The target is a DUF6314 domain-containing protein from Limosilactobacillus fermentum, and the sequence used may cover only one domain. Its site consists of beta strands and adjoining loops, with both hydrophobic and charged side chains.

Target sequence: MKLYDYFLGDWQLTGTSRILTGHATTMHGTWRFSPLSPDSLLLTENGEMIMGKTAAPLSFWREYRYQFAGDRVLVYFHDQPSGNYELYQAYRLDENGHLLVPDNTYLCALDTYDARFELDNAHFAQHTWVNGPQKDYRLDKELQRI

Starting antibody Fv: VH: QVQLQESGPGLVKPSETLSLTCTVSGFSVRRNYWHWVRQAPGKGLEWLGVIPAISLRYYNTPFTSRLTISVDTSKNQFSLKLSSVTAADTAVYYCARLLDDALDHWGQGTLVTVSS VL: EIVLTQSPDFQSVTPKEKVTITCRASQSPGTTLHWYQQKPDQSPKLLIKHATTLESGIPSRFSGSGSGTDFTLTINSLEAEDAATYYCQQGLFMLVTFGQGTKLEIK

Computed backbone of the complex, before any changes:
Amino acid sequence: MKLYDYFLGDWQLTGTSRILTGHATTMHGTWRFSPLSPDSLLLTENGEMIMGKTAAPLSFWREYRYQFAGDRVLVYFHDQPSGNYELYQAYRLDENGHLLVPDNTYLCALDTYDARFELDNAHFAQHTWVNGPQKDYRLDKELQRI
Amino acid sequence: QVQLQESGPGLVKPSETLSLTCTVSGFSVRRNYWHWVRQAPGKGLEWLGVIPAISLRYYNTPFTSRLTISVDTSKNQFSLKLSSVTAADTAVYYCARLLDDALDHWGQGTLVTVSS
Amino acid sequence: EIVLTQSPDFQSVTPKEKVTITCRASQSPGTTLHWYQQKPDQSPKLLIKHATTLESGIPSRFSGSGSGTDFTLTINSLEAEDAATYYCQQGLFMLVTFGQGTKLEIK
């Protein structure tokens, strides 16, 4: 499997986030992987999030650079004008070719971010656990090829 | 020891782009959650958006089409751009850090006036 | 979005008296409810975090209470320097909303 070709293109996002106290959000949007170089893609995530039952949607947006090297994906922040991009997380495809498992957790302030991917043919899931003094969030995203 | 300082033009013409920079000292801009908040004269606080180190940006719904928040880690700064401004965008603009879901550090604020 | 509604919008108060300001949330923010003081021409200053925890350097006459959807800021012996606008704020999921503010003036 060539991970570059697998991710390239547009994916429909649905997902949830929840915390142990019972608060939850739902989200929908898009992930777009567009070419940056022969071995890297720009991910652009755009979406709306709804907190609880009656809240108005809130827009969210992010970008990452996905660098591909064999069975590895290195995810960099895309917000470096100098071009010296900082690593967010590196992932390695498991022996069965179905999981991208992280090599590291990422620390932001007091919160750790730990994510993994479950890959299927035209669908993947991304599961993120955010853990900190005031955070114990589970983010579960489902991506369906458009 | 920890300081946030807004900078940018104090006067912007209607339909142009408002651009502000927050310079951070005492913390790495990459490893924190950063917010922009504004306050029109005589009005309450209005949240504009956030950029955490994981590059996730949340924008308040009225600003989705006009707002960009970005980070420059080489200068330890984060920035705000608000396009197509009108007189309604006249406000004091604050940058702030979120820690444990509270805004514990604020810049001193900078007044931006939108006028012909 | 969690909507925060403060009460009252404005209050004229006498020094040395107790002042109570309330903040009602449209749904529970858990413990992520915070209070700020903003004096004229100044930046907001964090007073109380997580509903009840007094921020370092804040006078002990300030206290916070509440749970669920109803939260209260109390000033137990008002001083003249406490004339300011007070805001509640929630930050669940890193999303910020503010109450509309409560302005206190000294009689």
């Amino acid at each position: 499997m060539k991970l570059y070709d697998y991710f390239l293109g547009d994916w429909q996002l649905t997902g949830t986030s929840r915390i142990l106290t019972g608060h939850a959000t739902t989200m929908h949007g898009t992930w777009r992987f567009s070419p940056l170089s022969p071995d890297s893609l720009l991910l652009t995530e755009n979406g709306e999030m709804i907190m609880g039952k009656t809240a108005a949607p809130l827009s969210f947006w992010r970008e990452y650079r996905y660098q591909f090297a064999g069975d590895r994906v290195l995810v960099y922040f895309h917000d470096q004008p100098s071009g010296n991009y900082e690593l967010y997380q590196a992932y390695r495809l498991d022996e069965n070719g179905h999981l991208l498992v992280p090599d590291n957790t990422y620390l932001c302030a007091l919160d750790t971010y730990d994510a993994r991917f479950e890959l299927d043919n035209a669908h993947f899931a991304q599961h993120t656990w955010v853990n900190g003094p005031q955070k114990d969030y589970r983010l579960d995203k489902e991506l369906q090829r458009i | 020891q920890v300081q946030l300082q807004e900078s940018g033009p104090g006067l912007v013409k209607p339909s142009e782009t408002l651009s502000l920079t927050c310079t951070v000292s005492g913390f790495s801009v990459r490893r924190n959650y950063w917010h922009w908040v504004r306050q029109a004269p005589g009005k309450g606080l209005e949240w504009l958006g956030v950029i955490p180190a994981i590059s996730l940006r949340y924008y308040n719904t009225p600003f989705t089409s006009r707002l960009t928040i970005s980070v420059d880690t080489s200068k330890n700064q984060f920035s705000l751009k608000l396009s197509s401004v009108t007189a309604a965008d006249t406000a004091v603009y604050y940058c702030a850090r979120l820690l444990d879901d509270a805004l514990d550090h604020w810049g001193q604020g900078t007044l931006v006036t939108v006028s012909s | 979005e969690i909507v925060l509604t403060q009460s009252p919008d404005f209050q004229s108060v006498t020094p040395k008296e107790k002042v109570t300001i309330t903040c009602r949330a449209s749904q529970s923010p858990g413990t992520t409810l915070h209070w700020y003081q903003q004096k004229p021409d100044q930046s907001p200053k964090l007073l109380i975090k997580h509903a009840t925890t007094l921020e370092s350097g804040i006078p002990s006459r300030f206290s916070g209470s509440g749970s669920g959807t109803d939260f209260t800021l109390t000033i137990n012996s008002l001083e003249a320097e406490d004339a300011a606008t007070y805001y509640c704020q929630q930050g669940l999921f890193m999303l910020v909303t503010f109450g509309q503010g409560t302005k206190l003036e000294i009689k």

All structures are modeled, and every statement about binding is a prediction drawn from them rather than a measurement. Numbering is sequential along each chain. Binder residues are marked VH or VL, and unmarked residues belong to the target. Each variant is compared with the incumbent, the best design so far.

## Variant 1: VH 32 and 53

Swapping N to L at VH position 32 and A to F at VH position 53 is computed to be strongly unfavorable. In the incumbent, VH N32 only grazes target C108 and A109, while VH A53 rests against C108. The variant cannot be placed reliably on the target. A phenyl ring may be too large for the alanine's space, but neither swap is tested alone.

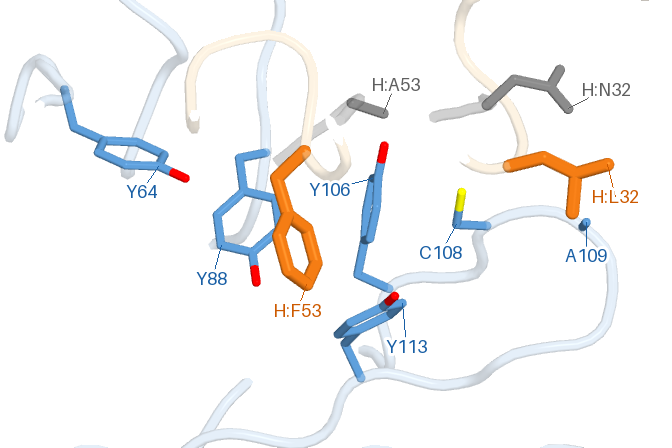
VH A53F and N32L are shown near target Y106, C108 and A109, with old side chains gray, new ones orange and target residues blue. Dashes in these pictures mark polar contacts in a single prediction; the description keeps to bonds found in a majority of the models.

## Variant 2: VH 31 and 54

R to I at VH position 31, with I to W at VH position 54, is also computed to be strongly unfavorable. VH R31 forms a salt bridge with E86 and hydrogen-bonds to the L107 backbone, and VH I54 lies among Y88, Y106 and Y113. No dependable binding mode emerges, so lost charge pairing and crowding by tryptophan remain inferences.

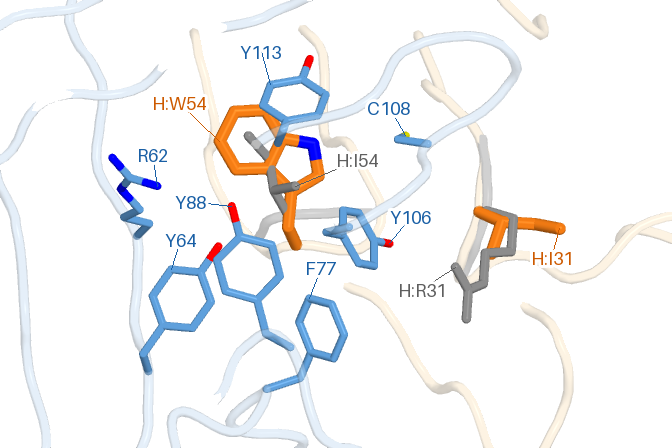
VH I54W and R31I appear with target Y88, Y106 and Y113.

## Variant 3: VH 33 and 99

This variant swaps Y to L at VH position 33 and L to K at VH position 99, and is computed to be highly unfavorable. VH Y33 hydrogen-bonds to D111 and Y113, which a leucine side chain cannot do. VH L99 touches L110, a neighbor probably less suited to charged lysine. The variant's own placement is uncertain.

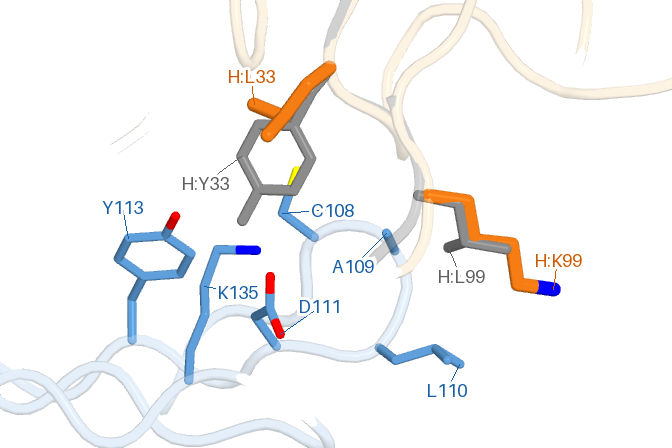
VH Y33L and L99K are overlaid on the earlier pose beside target L110, D111 and Y113.

## Variant 4: VH 32 and VL 30

Together, N to W at VH position 32 and G to K at VL position 30 are computed to be strongly unfavorable. Both original residues make only marginal contact, VH N32 with C108 and A109, and VL G30 with H23. Larger side chains might distort these CDR loops, but there is no trustworthy model of the complex to show it.

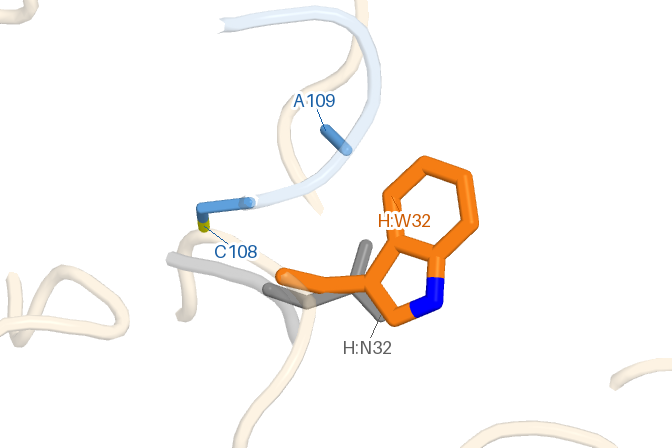
VH N32W is shown beside target C108 and A109.

## Variant 5: VL 27 and 50

Q to F at VL position 27 plus H to T at VL position 50 is computed to be neutral, and the starting design remains the incumbent. VL F27 trades a hydrogen bond to the M51 backbone for packing against H23 and M51, plausibly an even exchange. VL T50 touches Q134 as the histidine does.

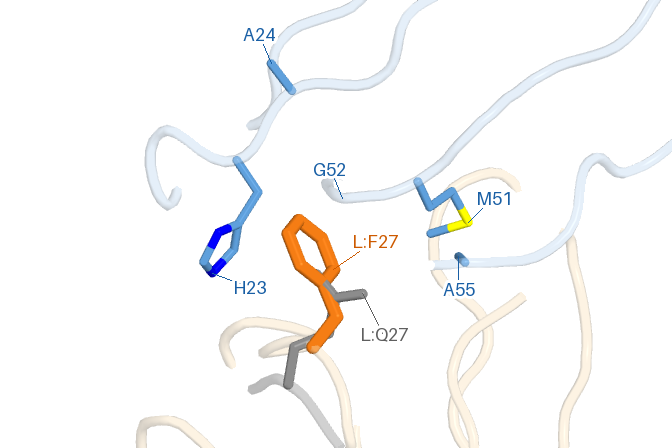
VL Q27F is drawn with target H23 and M51.

## Variant 6: VH 55 and VL 94

Swapping S to T at VH position 55 and M to D at VL position 94 is computed to be strongly favorable, and both swaps are carried forward. Where VL M94 merely lies against K135, VL D94 forms a salt bridge with it. VH S55 only brushes the target, whereas VH T55 packs against Y113 and hydrogen-bonds through its backbone to R62. Charge pairing and a closer CDR-H2 fit may both contribute, apparently outweighing the lost salt bridge between VH R30 and D79.

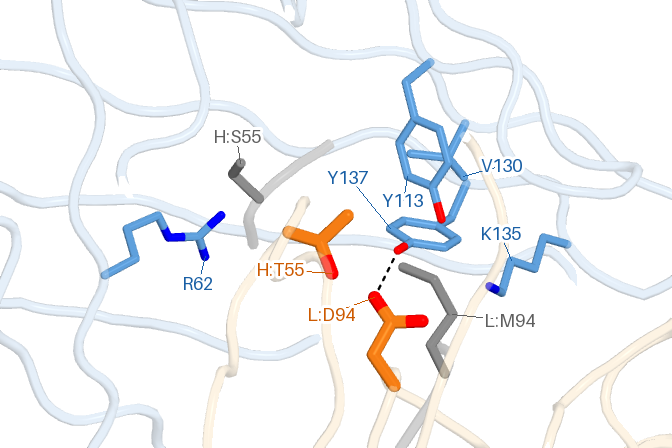
VH S55T and VL M94D appear near target R62, Y113 and K135, with the old binder overlaid on the new pose.

## Variant 7: VH 58 and VL 95

Y to L at VH position 58 and L to W at VL position 95 are jointly computed to be favorable, giving a new incumbent. VH Y58, which by now only skims W61 and D79, gives way to a leucine with no stable contact. VL W95 keeps its predecessor's contact with target L58 but not those with M49 and M51. These contacts do not explain the gain.

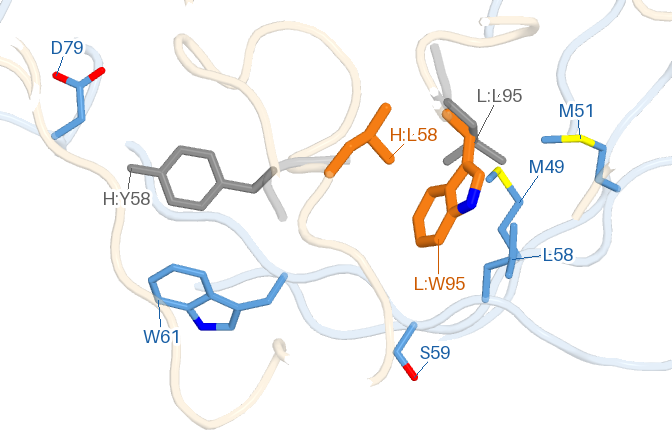
VL L95W and VH Y58L are shown with target M49, M51, L58 and W61.

## Variant 8: VH 54 and 55

The pairing of I to G at VH position 54 with T to S at VH position 55 is computed to be strongly unfavorable. VH I54 nestles among F77, Y88, Y106, C108 and Y113, a largely aromatic patch that glycine hardly reaches. VH S55 keeps the backbone hydrogen bond to R62 but loses packing against Y113 and L139. Lost nonpolar surface and a more flexible loop are likely causes.

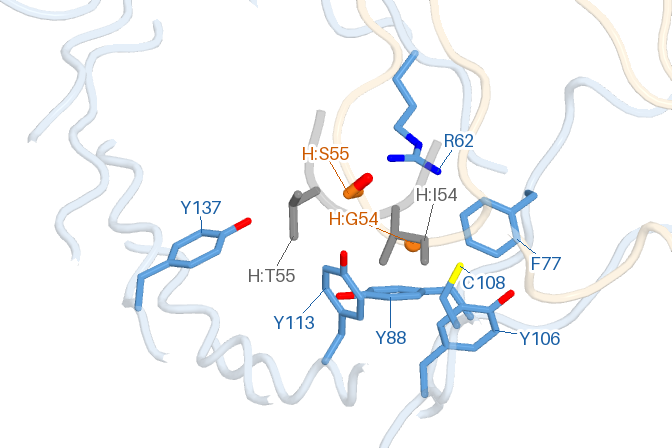
VH I54G and T55S appear with target R62, F77, Y106 and Y113.

## Variant 9: VH 52 and 58

With P to I at VH position 52 and L to Y at VH position 58, the result is computed to be favorable, and both swaps enter the incumbent. The restored VH Y58 lies against target M49, L58 and F60, a hydrophobic surface that suits an aromatic ring and that the leucine does not engage. VH I52 only grazes C108 and Y113, whereas the proline packs against F77 and C108. The contacts point to the tyrosine, but removing proline may also let the loop resettle.

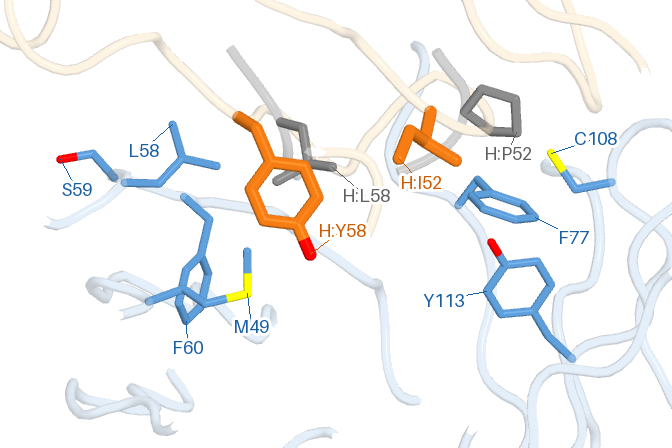
VH L58Y and P52I are drawn with target M49, L58, F60 and C108.

## Variant 10: VH 33 and VL 95

Y to K at VH position 33, alongside W to L at VL position 95, is computed to make little difference and is not kept. VH K33 retains a hydrogen bond to Y113 and forms a salt bridge with D111, but sits near the like charge of K135. VL L95 holds target M49 and L58 while giving up I50, M51 and P57. The gains and losses may cancel.

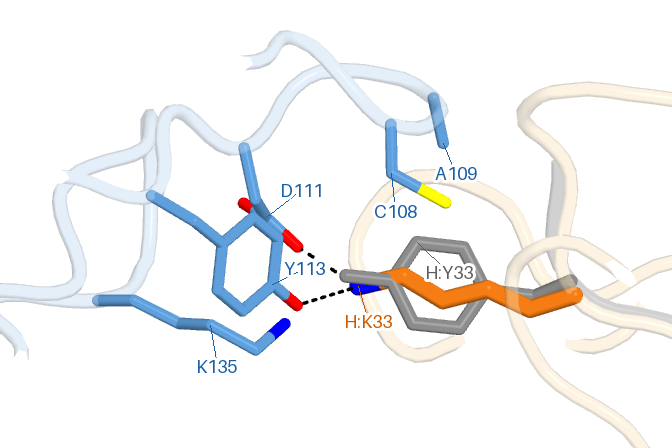
VH Y33K is shown among target D111, Y113 and K135.

## Variant 11: VH 55 and VL 27

Changing T to H at VH position 55 and Q to Y at VL position 27 is computed to be highly unfavorable. In this incumbent, VH T55 fits against R62, Y64 and F77 and hydrogen-bonds to the E63 backbone, while histidine keeps only the F77 contact. VL Y27 loses the glutamine's contact with H23 and scarcely reaches M51. Since variant 5 tolerates a ring at VL 27, a poorly fitting histidine is the likelier cause.

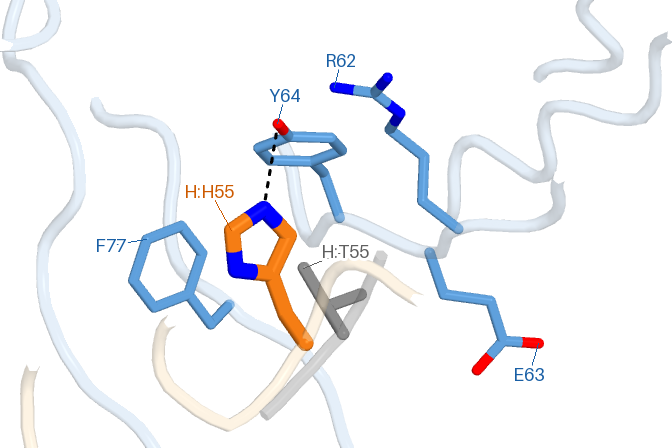
VH T55H appears beside target R62, E63, Y64 and F77.

## Variant 12: VH 58 and VL 95

Y to F at VH position 58 with W to L at VL position 95 is computed to be neutral, so the incumbent stands. VH F58 still meets M49 and F60, though not target L58, and VL L95 covers target M49, M51 and L58. This suggests that neither the tyrosine hydroxyl nor the full bulk of tryptophan is essential on this nonpolar surface.

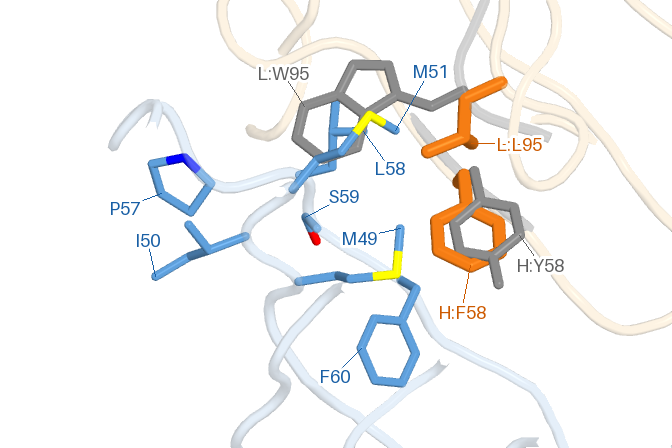
VL W95L and VH Y58F are shown with target M49, M51, L58 and F60.

## Variant 13: VH 31 and VL 92

The swaps R to N at VH position 31 and L to Y at VL position 92 are computed to be unfavorable. VH N31 preserves the main-chain hydrogen bond with A109 but loses the arginine's salt bridge to E86, packing against Y106 and hydrogen bond to L107. VL Y92 keeps contact with I19 and H23 and adds M51. The shorter, uncharged asparagine is therefore the more plausible liability.

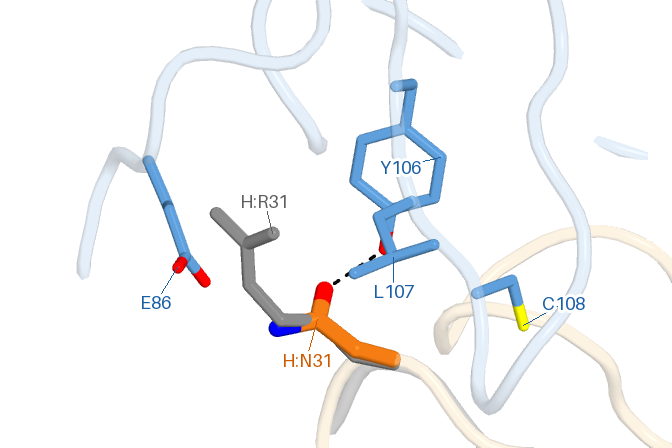
VH R31N is drawn near target E86, Y106 and L107.

## Variant 14: VH 59 and VL 93

A variant carrying Y to K at VH position 59 and F to N at VL position 93 is computed to be unfavorable. VH K59 maintains backbone pairing with S59 but loses the tyrosine's packing and hydrogen bond with W61. VL F93 spans S17, I19, H23, A24, T25 and Y137, whereas the small, polar asparagine makes only glancing contact. Losing either ring could account for the result.

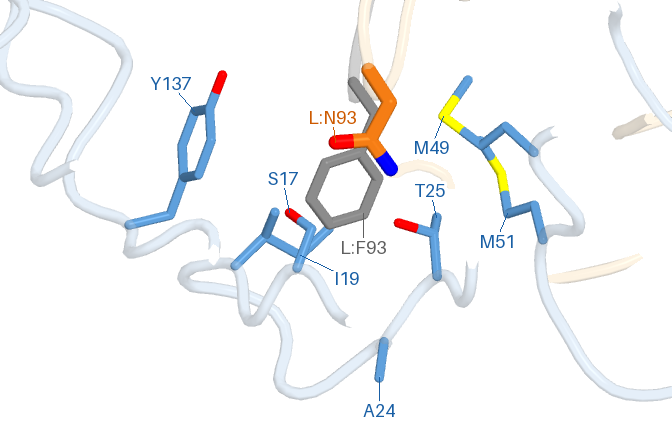
VL F93N appears with target S17, I19, T25 and Y137.

## Variant 15: VH 30 and VL 93

R to Q at VH position 30, combined with F to Y at VL position 93, is likewise computed to be unfavorable. Neutral VH Q30 cannot replace the arginine's salt bridges with D79 and E86. VL Y93 remains well packed and adds hydrogen bonds to the I19 and H23 backbones. The lost charge is the simpler explanation, although burying a hydroxyl may also carry a cost.

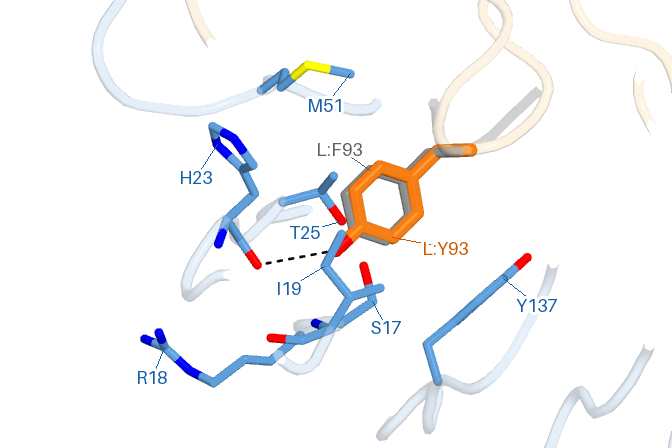
VL F93Y is shown beside target I19, H23, T25 and Y137.

## Variant 16: VH 54 and 55

Swapping I to L at VH position 54 and T to S at VH position 55 is computed to be unfavorable. VH L54 keeps contact with F77 but not D79. VH S55 still touches Y64 and F77 and hydrogen-bonds to Y64, but loses R62 and the E63 backbone. The salt bridge from VH R30 to D79 also disappears. Both swaps remove beta branching, which may help shape this loop.

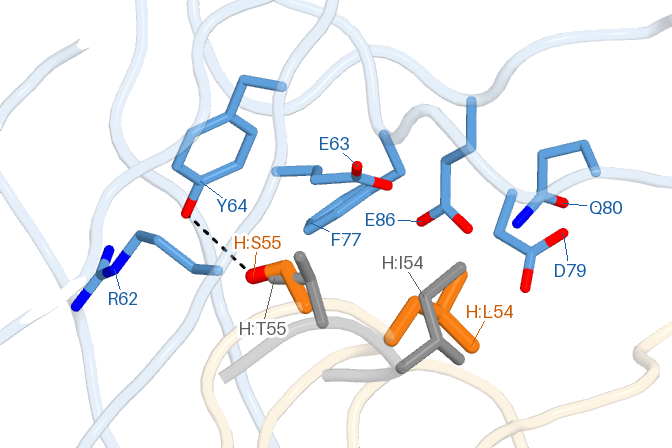
VH T55S and I54L are drawn with target R62, Y64, F77 and D79.

## The best design

Variant 9 is the best overall, and its changes are computed to be strongly favorable relative to the start. It carries P to I at VH position 52, S to T at VH position 55, M to D at VL position 94 and L to W at VL position 95. Its interface is modeled with confidence.

Final sequence: VH: QVQLQESGPGLVKPSETLSLTCTVSGFSVRRNYWHWVRQAPGKGLEWLGVIIAITLRYYNTPFTSRLTISVDTSKNQFSLKLSSVTAADTAVYYCARLLDDALDHWGQGTLVTVSS VL: EIVLTQSPDFQSVTPKEKVTITCRASQSPGTTLHWYQQKPDQSPKLLIKHATTLESGIPSRFSGSGSGTDFTLTINSLEAEDAATYYCQQGLFDWVTFGQGTKLEIK

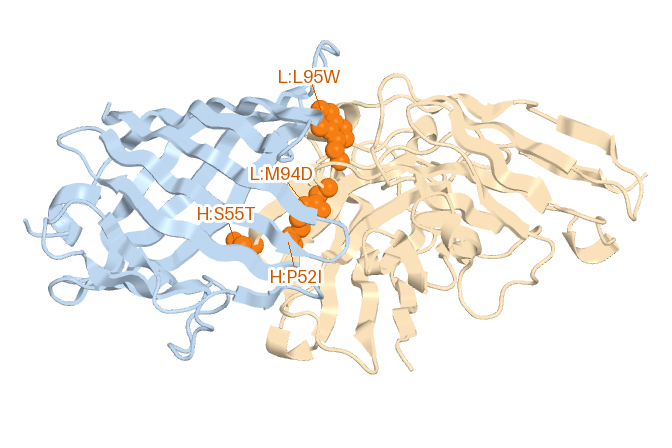
The final complex shows the target in pale blue and the binder in pale orange, with side chains that differ from the start as orange spheres.

## What the target wants from a binder

Because the swaps come in pairs, preferences at single positions are inferred. The predictions favor complementary charges: arginines at VH 30 and 31 facing the acidic patch of D79 and E86, and aspartates at VL 94 and VH 101 facing K135. In CDR-H2 they favor beta-branched VH I54 and VH T55 near F77, while the backbone at VH 57 and 59 pairs with the target strand at W61 and S59.

Aromatic side chains carry much of the remaining modeled interface, with VL F93 against I19 and Y137, VH Y59 against W61, and VH Y33 hydrogen-bonding to D111 and Y113. The hydrophobic surface around target M49 and L58 accepts tyrosine or phenylalanine at VH 58 and tryptophan or leucine at VL 95. Lysine appears tolerable at VH 33, where it keeps the same polar partners.

The predictions argue against removing the CDR-H1 arginines or the rings at VH 59 and VL 93. They also disfavor variants with glycine, leucine or tryptophan at VH 54, or with serine or histidine at VH 55. With less structural support, they warn against bulky residues at VH 32 and 53, and against leucine at VH 33 combined with lysine at VH 99.